# Reading a nanobody interface on a MerR-type protein

The surface this nanobody covers is mostly beta strand, with an adjoining helix and loop, and mixes lysines with a few hydrophobic side chains. It belongs to an HTH merR-type domain-containing protein, of which the sequence here may be a single domain.

Target: MISKKPIANKFYKYAGSIVKIKKISKLKNKIFIEKLTNKEIITIPYEQSEILIIRLYTVGEVAKIVERRPDTLRKYERKNLIPSASKFGDEYPGYASWRYYDESAVYEMVEFFNQRTQGRPITQSSIGVSNKIKLLDQKIKLHR

Starting nanobody: EVQLVESGGGLVQAGGSLRLSCVASGILLRDDLVAWYRQPPGNERDWVATIYEDETWYADSVKGRFTVSRDNAKNTLYLQMNSLEPEDTATYYCWDDDRKIWGQGTLVTVSS

The two are predicted to dock like this:
Amino acid sequence: MISKKPIANKFYKYAGSIVKIKKISKLKNKIFIEKLTNKEIITIPYEQSEILIIRLYTVGEVAKIVERRPDTLRKYERKNLIPSASKFGDEYPGYASWRYYDESAVYEMVEFFNQRTQGRPITQSSIGVSNKIKLLDQKIKLHR
Amino acid sequence: EVQLVESGGGLVQAGGSLRLSCVASGILLRDDLVAWYRQPPGNERDWVATIYEDETWYADSVKGRFTVSRDNAKNTLYLQMNSLEPEDTATYYCWDDDRKIWGQGTLVTVSS
């Protein structure tokens, strides 16, 4: 299993709030996070990051991962074919209308859109379940 | 013992300048994330500025007017406050994030 390393300039859930990683100093065992409510910079220990923060993906990030336009994602969401995105909300100035998915939703969306690959249908007889899982994990890892 | 002691607060006219100091004893500030917060009368404590190594961050309300700095030889954190406004009136606190300790605060009053 591949460990989840923190990534600068990406959004995370920390202590019930949405934050953005501003800087990572692995040698100093610090991750600098910006609280999106007020732009405050605080630190958390790098070595505990897998416990303390959970990756969130913006709609734009997921659109790139699944190789579709954001409008296409909203279309399928309205049809209940993919998970609904969450809103950041009014407590996050400048991000209130921004929407995001958690990691499990991203895996579901990658699987859904891979069954509809661009110009190349995939049949069950040509791809095993193990290979599908590997493809999904690689796509998500590439865009983390 | 371990202490952070703020000084330099006082009464100042709007548009004026003031420099706050936070002297640490019992610890060395040089490797820590240290910050200034302020508590306006009757309100919650608000973040003002943070310094770590050579990097600084500021709340939008003070950006361009306040400058945080550190003198490692004197083990002292500074807050230079320029173009002060009545809304800057507050008790200013020094915070060491690594050690989770506060100073006692120093009162700044900005009159119109």

All structures and binding effects described here are computed, and none is measured. Residues are numbered sequentially along each chain, without an antibody numbering scheme. Each step mutates the template, meaning the best design so far.

## The CDR loops along the strands

Q: How would binding shift if the binder took on D32Y and L33W?

A: It would probably weaken greatly. In CDR1, D32 has no steady target contact, while L33 rests against the target's F32 and T43. The variant has no reliable pose. Two large rings may crowd the loop, but their effects cannot be separated.

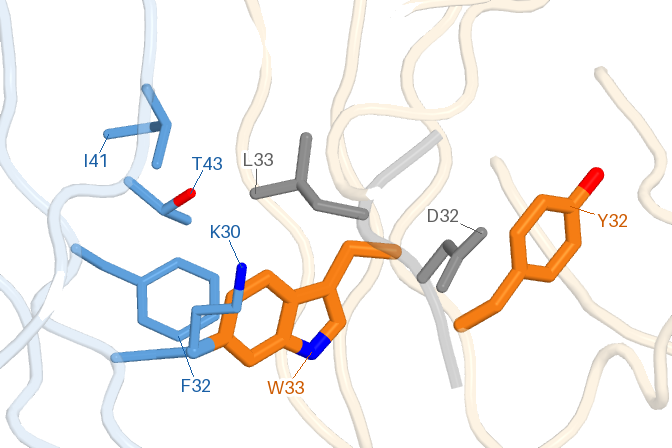
D32Y and L33W with target K30, F32, I41 and T43; in close-ups, old side chains are gray, new ones orange and target residues blue. Only one of the repeated predictions is pictured each time, with dashes for its possible hydrogen bonds; only those that persist from model to model count as bonds in the text.

Q: Does W57F strengthen, weaken or preserve binding?

A: It weakens it sharply, by this estimate. W57 in CDR2 lies against the target's I41, and with phenylalanine the placement becomes uncertain. Tryptophan's broader ring may be needed to cover this hydrophobic spot.

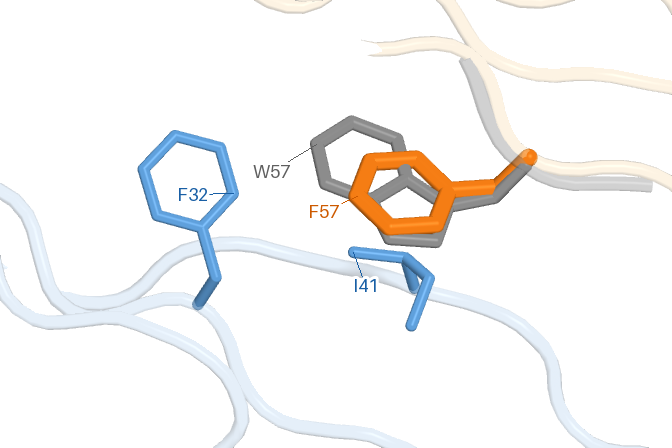
W57F with target F32 and I41.

Q: Is D98Y deleterious to binding?

A: Yes, it is predicted to be. D98 in CDR3 forms a salt bridge with the target's K30. Tyrosine has no charge to offer the lysine, which may be why no convincing pose emerges.

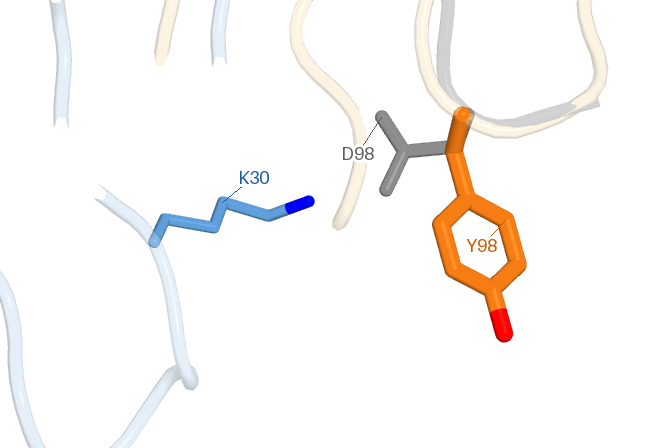
D98Y with target K30.

Q: Does E55D hurt or help binding?

A: It hurts, in the model. E55 in CDR2 pairs with the target's K23, whereas the variant cannot be placed with confidence. Aspartate keeps the charge but is one carbon shorter, so reach may matter here.

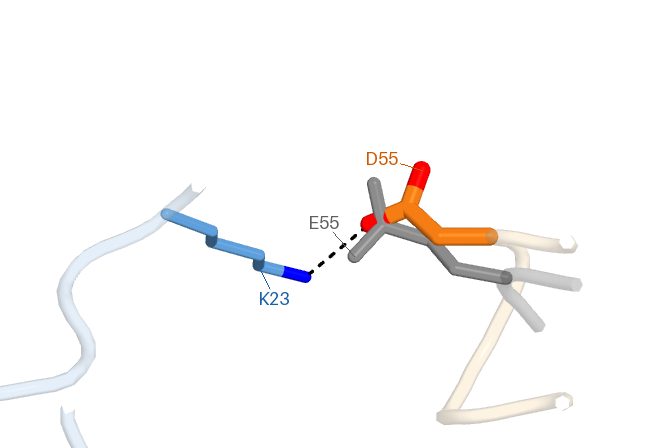
E55D with target K23.

Q: What does Y52F do to the interaction?

A: It is expected to loosen it considerably. Y52 in CDR2 sits against the target's K30 and F32. Removing just its hydroxyl leaves no dependable pose, a result these contacts do not explain.

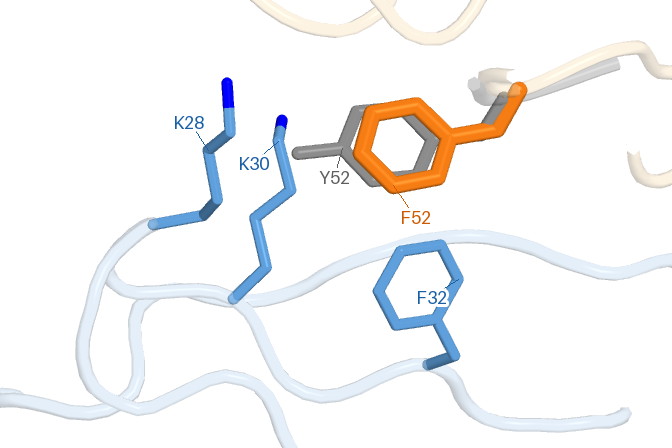
Y52F with target K28, K30 and F32.

Q: Is a colleague right that the L29N, Y52L variant binds more poorly than the template?

A: No, it is predicted to bind more strongly, and it becomes the template. In CDR1, L29 has no steady contact and N29 only grazes the target's K28. L52 keeps the tyrosine's contact with target F32 but gives up K30.

The pose also shifts. The binder's D31 and D32 both gain salt bridges to target K28, and D31 adds a backbone hydrogen bond with K23. In exchange, binder E53 loses its bridge to K28, L33 leaves T43, and Y37 stops packing against E40. Bringing the CDR1 acids into play may explain the gain, though neither mutation can be credited alone.

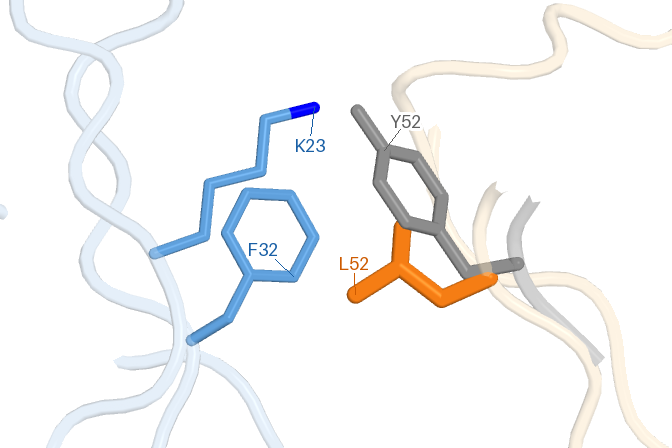
Y52L with target K23 and F32, the old binder laid onto the new pose.

## Around the target's K28, K30 and T43

Q: How would binding shift with D97Q?

A: It would likely weaken a great deal. D97 in CDR3 makes a salt bridge and a backbone hydrogen bond with target K30, and also hydrogen bonds to and presses against T43. Glutamine still bonds to T43 but loses K30.

The pose moves, and binder D31 loses its bond to K23 while D32 loses its hold on K28 and K30. New packing against target K39, E40 and I42 apparently cannot compensate.

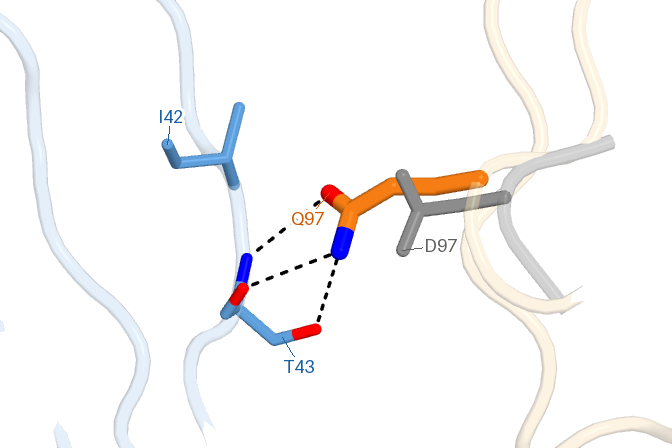
D97Q with target I42 and T43, the old binder laid onto the new pose.

Q: What is your estimate for D32G together with L52R?

A: Much weaker binding, by this estimate. The binder's D32 now bridges target K28 and K30 and lies against K30 and F32, while L52 also touches F32. No reliable pose remains. Glycine removes an acid and arginine adds positive charge near lysines, so either could be responsible.

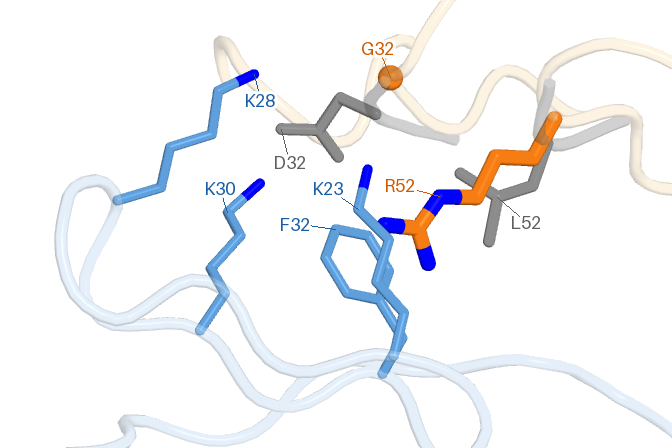
D32G and L52R with target K23, K28, K30 and F32, the variant laid onto the template's pose.

Q: Is D31E deleterious?

A: No, it is predicted to be about neutral, and the template keeps D31. Glutamate retains the backbone hydrogen bond with target K23 but loses the salt bridge to K28. That bridge seems dispensable, perhaps because binder D32 also serves this lysine.

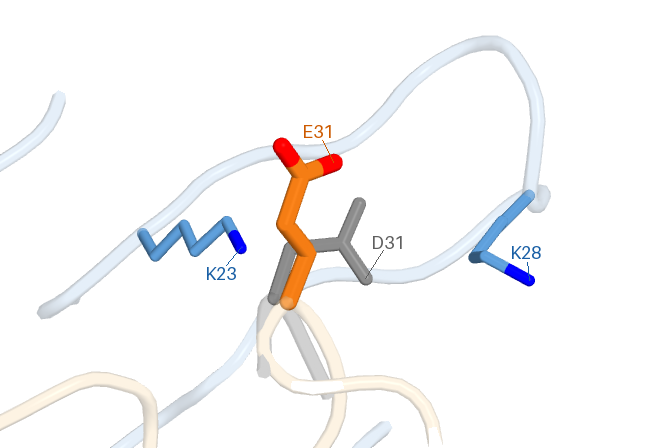
D31E with target K23 and K28.

## CDR2 over the target's I41

Q: Do T50D and W57F together hurt or help?

A: They hurt badly, in the model. The binder's T50 and W57 both rest on target I41, and W57 now also touches K22. The variant's placement is uncertain. A charge beside isoleucine is plausibly costly, but W57F alone already fared badly on the earlier template, so T50D's share is unknown.

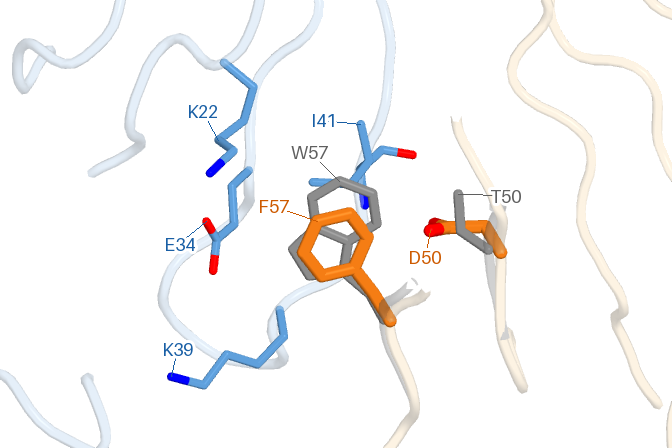
T50D and W57F with target K22, E34, K39 and I41, the variant laid onto the template's pose.

## CDR1 and CDR3 near the target's F32

Q: What do D31Y and D32L do to the interaction?

A: They are expected to loosen it severely. Both binder aspartates pair with target K28, and D32 also pairs with K30. Their uncharged replacements cannot form salt bridges, a likely reason that no dependable pose is found.

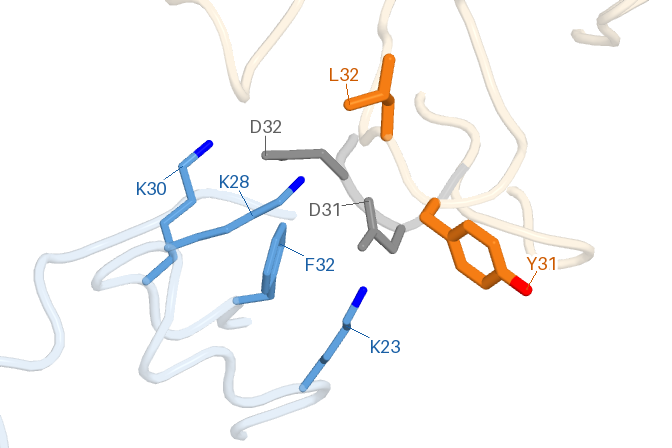
D31Y and D32L with target K23, K28, K30 and F32, the variant laid onto the template's pose.

Q: Is it true that the D32G, L33W variant binds more poorly than the template?

A: Yes, far more poorly, by prediction. Glycine strips away the side chain that bridges target K28 and K30, while tryptophan enlarges L33, which lies against target F32 and I41. The model cannot place this variant confidently. Both variants containing L33W fare badly, but both also change D32.

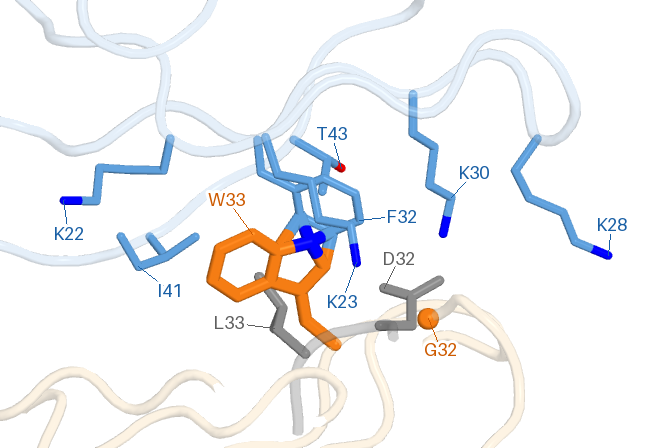
D32G and L33W with target K22, K23, K28, K30, F32, I41 and T43.

Q: How would binding shift with D97E?

A: It would probably weaken greatly. The binder's D97 links target K30 and T43, and glutamate yields no convincing pose despite its matching charge. Glutamine and glutamate are both one carbon longer than aspartate, which suggests that this site needs a short side chain.

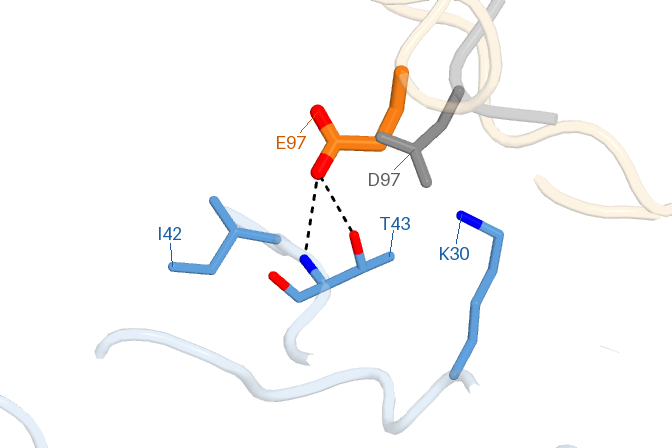
D97E with target K30, I42 and T43.

Q: Does D32F strengthen, weaken or preserve binding?

A: It weakens it sharply, by this estimate. The aspartate's bridges to target K28 and K30 and its packing against K30 and F32 give way to a glancing touch on K28. Binder D31 also loses its backbone bond with K23.

Binder D98 gains a bridge to K30, and K100 moves away from that like charge, but this seems too little. As a single mutation, D32F is the clearest evidence that the aspartate matters.

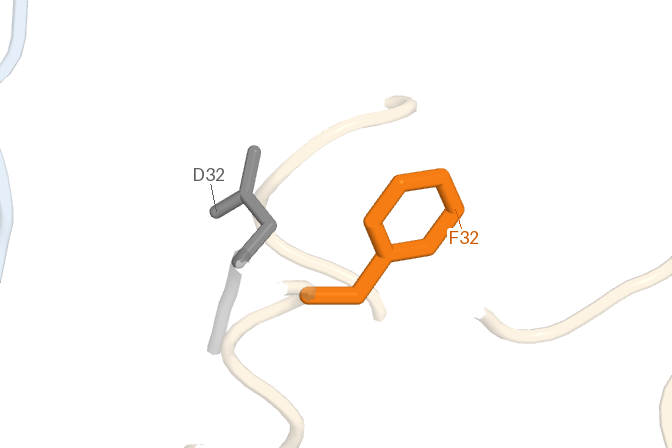
D32F, with the old binder laid onto the new pose and no target residue close enough to draw.

Q: Is D98Y deleterious on the current template?

A: Yes, strongly so in the prediction. Here the binder's D98 bridges target K28, whereas tyrosine merely brushes K30. Binder D31 and D97 lose their backbone bonds and D32 loses its packing against K30, although Y37 regains packing against E40. Results on both templates suggest that an acid suits this position better than a ring.

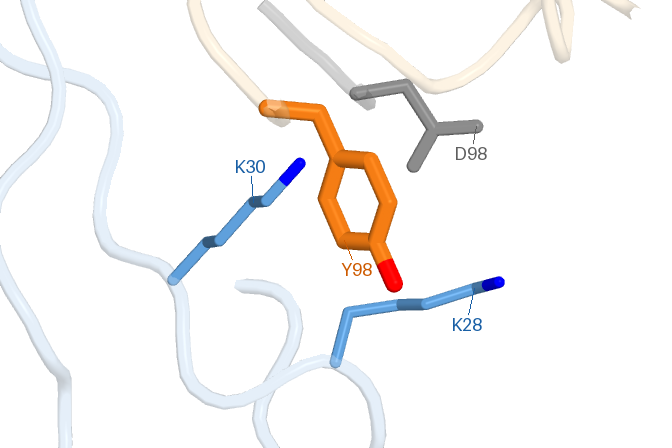
D98Y with target K28 and K30.

## The target's K23 and the edge of CDR1

Q: Does E53D hurt or help?

A: It helps, in the model, and joins the template. Glutamate and aspartate at this CDR2 position both form a salt bridge with target K23, so the contacts do not explain the gain. The shorter side chain may have less freedom to lose on binding.

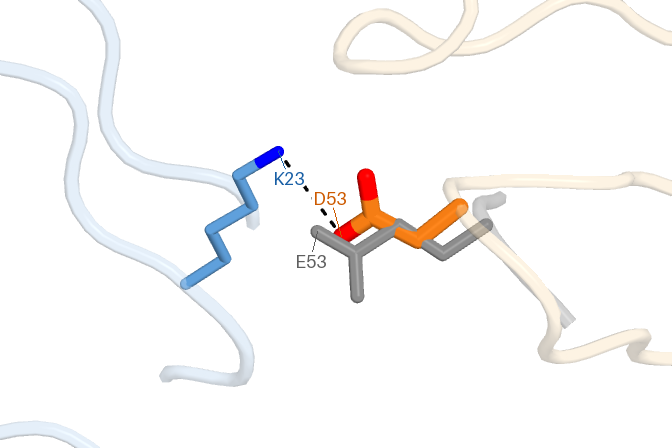
E53D with target K23.

Q: What does R30D do to the interaction?

A: Nothing notable is predicted, and the template keeps R30. Neither side chain at this CDR1 position makes steady contact with the target. Extra negative charge seems to offer little without a partner.

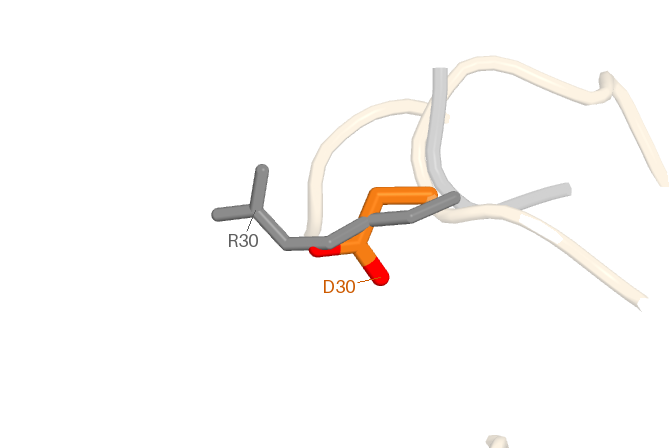
R30D, with no target residue close enough to draw.

## What this surface asks of a binder

The best design carries L29N, Y52L and E53D. It is predicted to bind far better than the start, with moderate confidence in the modelled interface.

Final nanobody: EVQLVESGGGLVQAGGSLRLSCVASGILNRDDLVAWYRQPPGNERDWVATILDDETWYADSVKGRFTVSRDNAKNTLYLQMNSLEPEDTATYYCWDDDRKIWGQGTLVTVSS

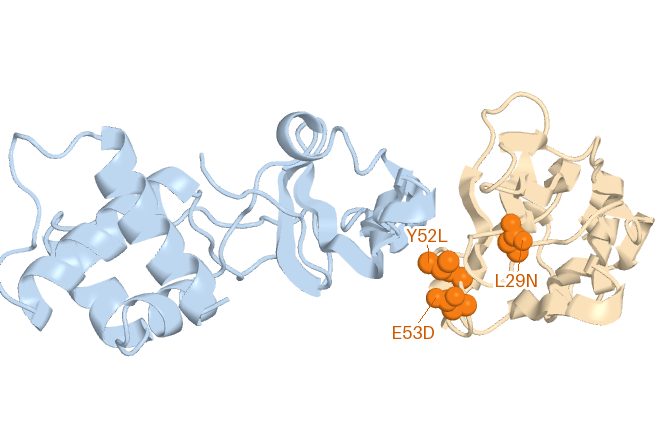
The whole final complex, with the target pale blue, the binder pale orange and side chains that differ from the start as orange spheres.

The predictions favor acids placed to meet the target's lysines. Binder D32 bridges K28 and K30, D97 links K30 with T43, D53 meets K23, and E55 now meets K22. Length matters: aspartate is favored at 53 and 97, and glutamate at 55, as tested on the starting design. D98 is worth keeping despite having no steady contact in the final model, while position 31 accepts either acid.

They also favor keeping the cover over the target's F32 and I41, supplied by binder L33, T50, L52 and W57, with L52 supported only in combination with N29. Framework Y37, W47 and D60 meet target K39 and E40 but are untested.

On these predictions, avoid replacing D32 or D98 with aromatic rings, lengthening D97 or shrinking W57 to phenylalanine. Treat added bulk at 33 and charge at 50 or 52 with caution, since those changes fare badly but appear only alongside other mutations.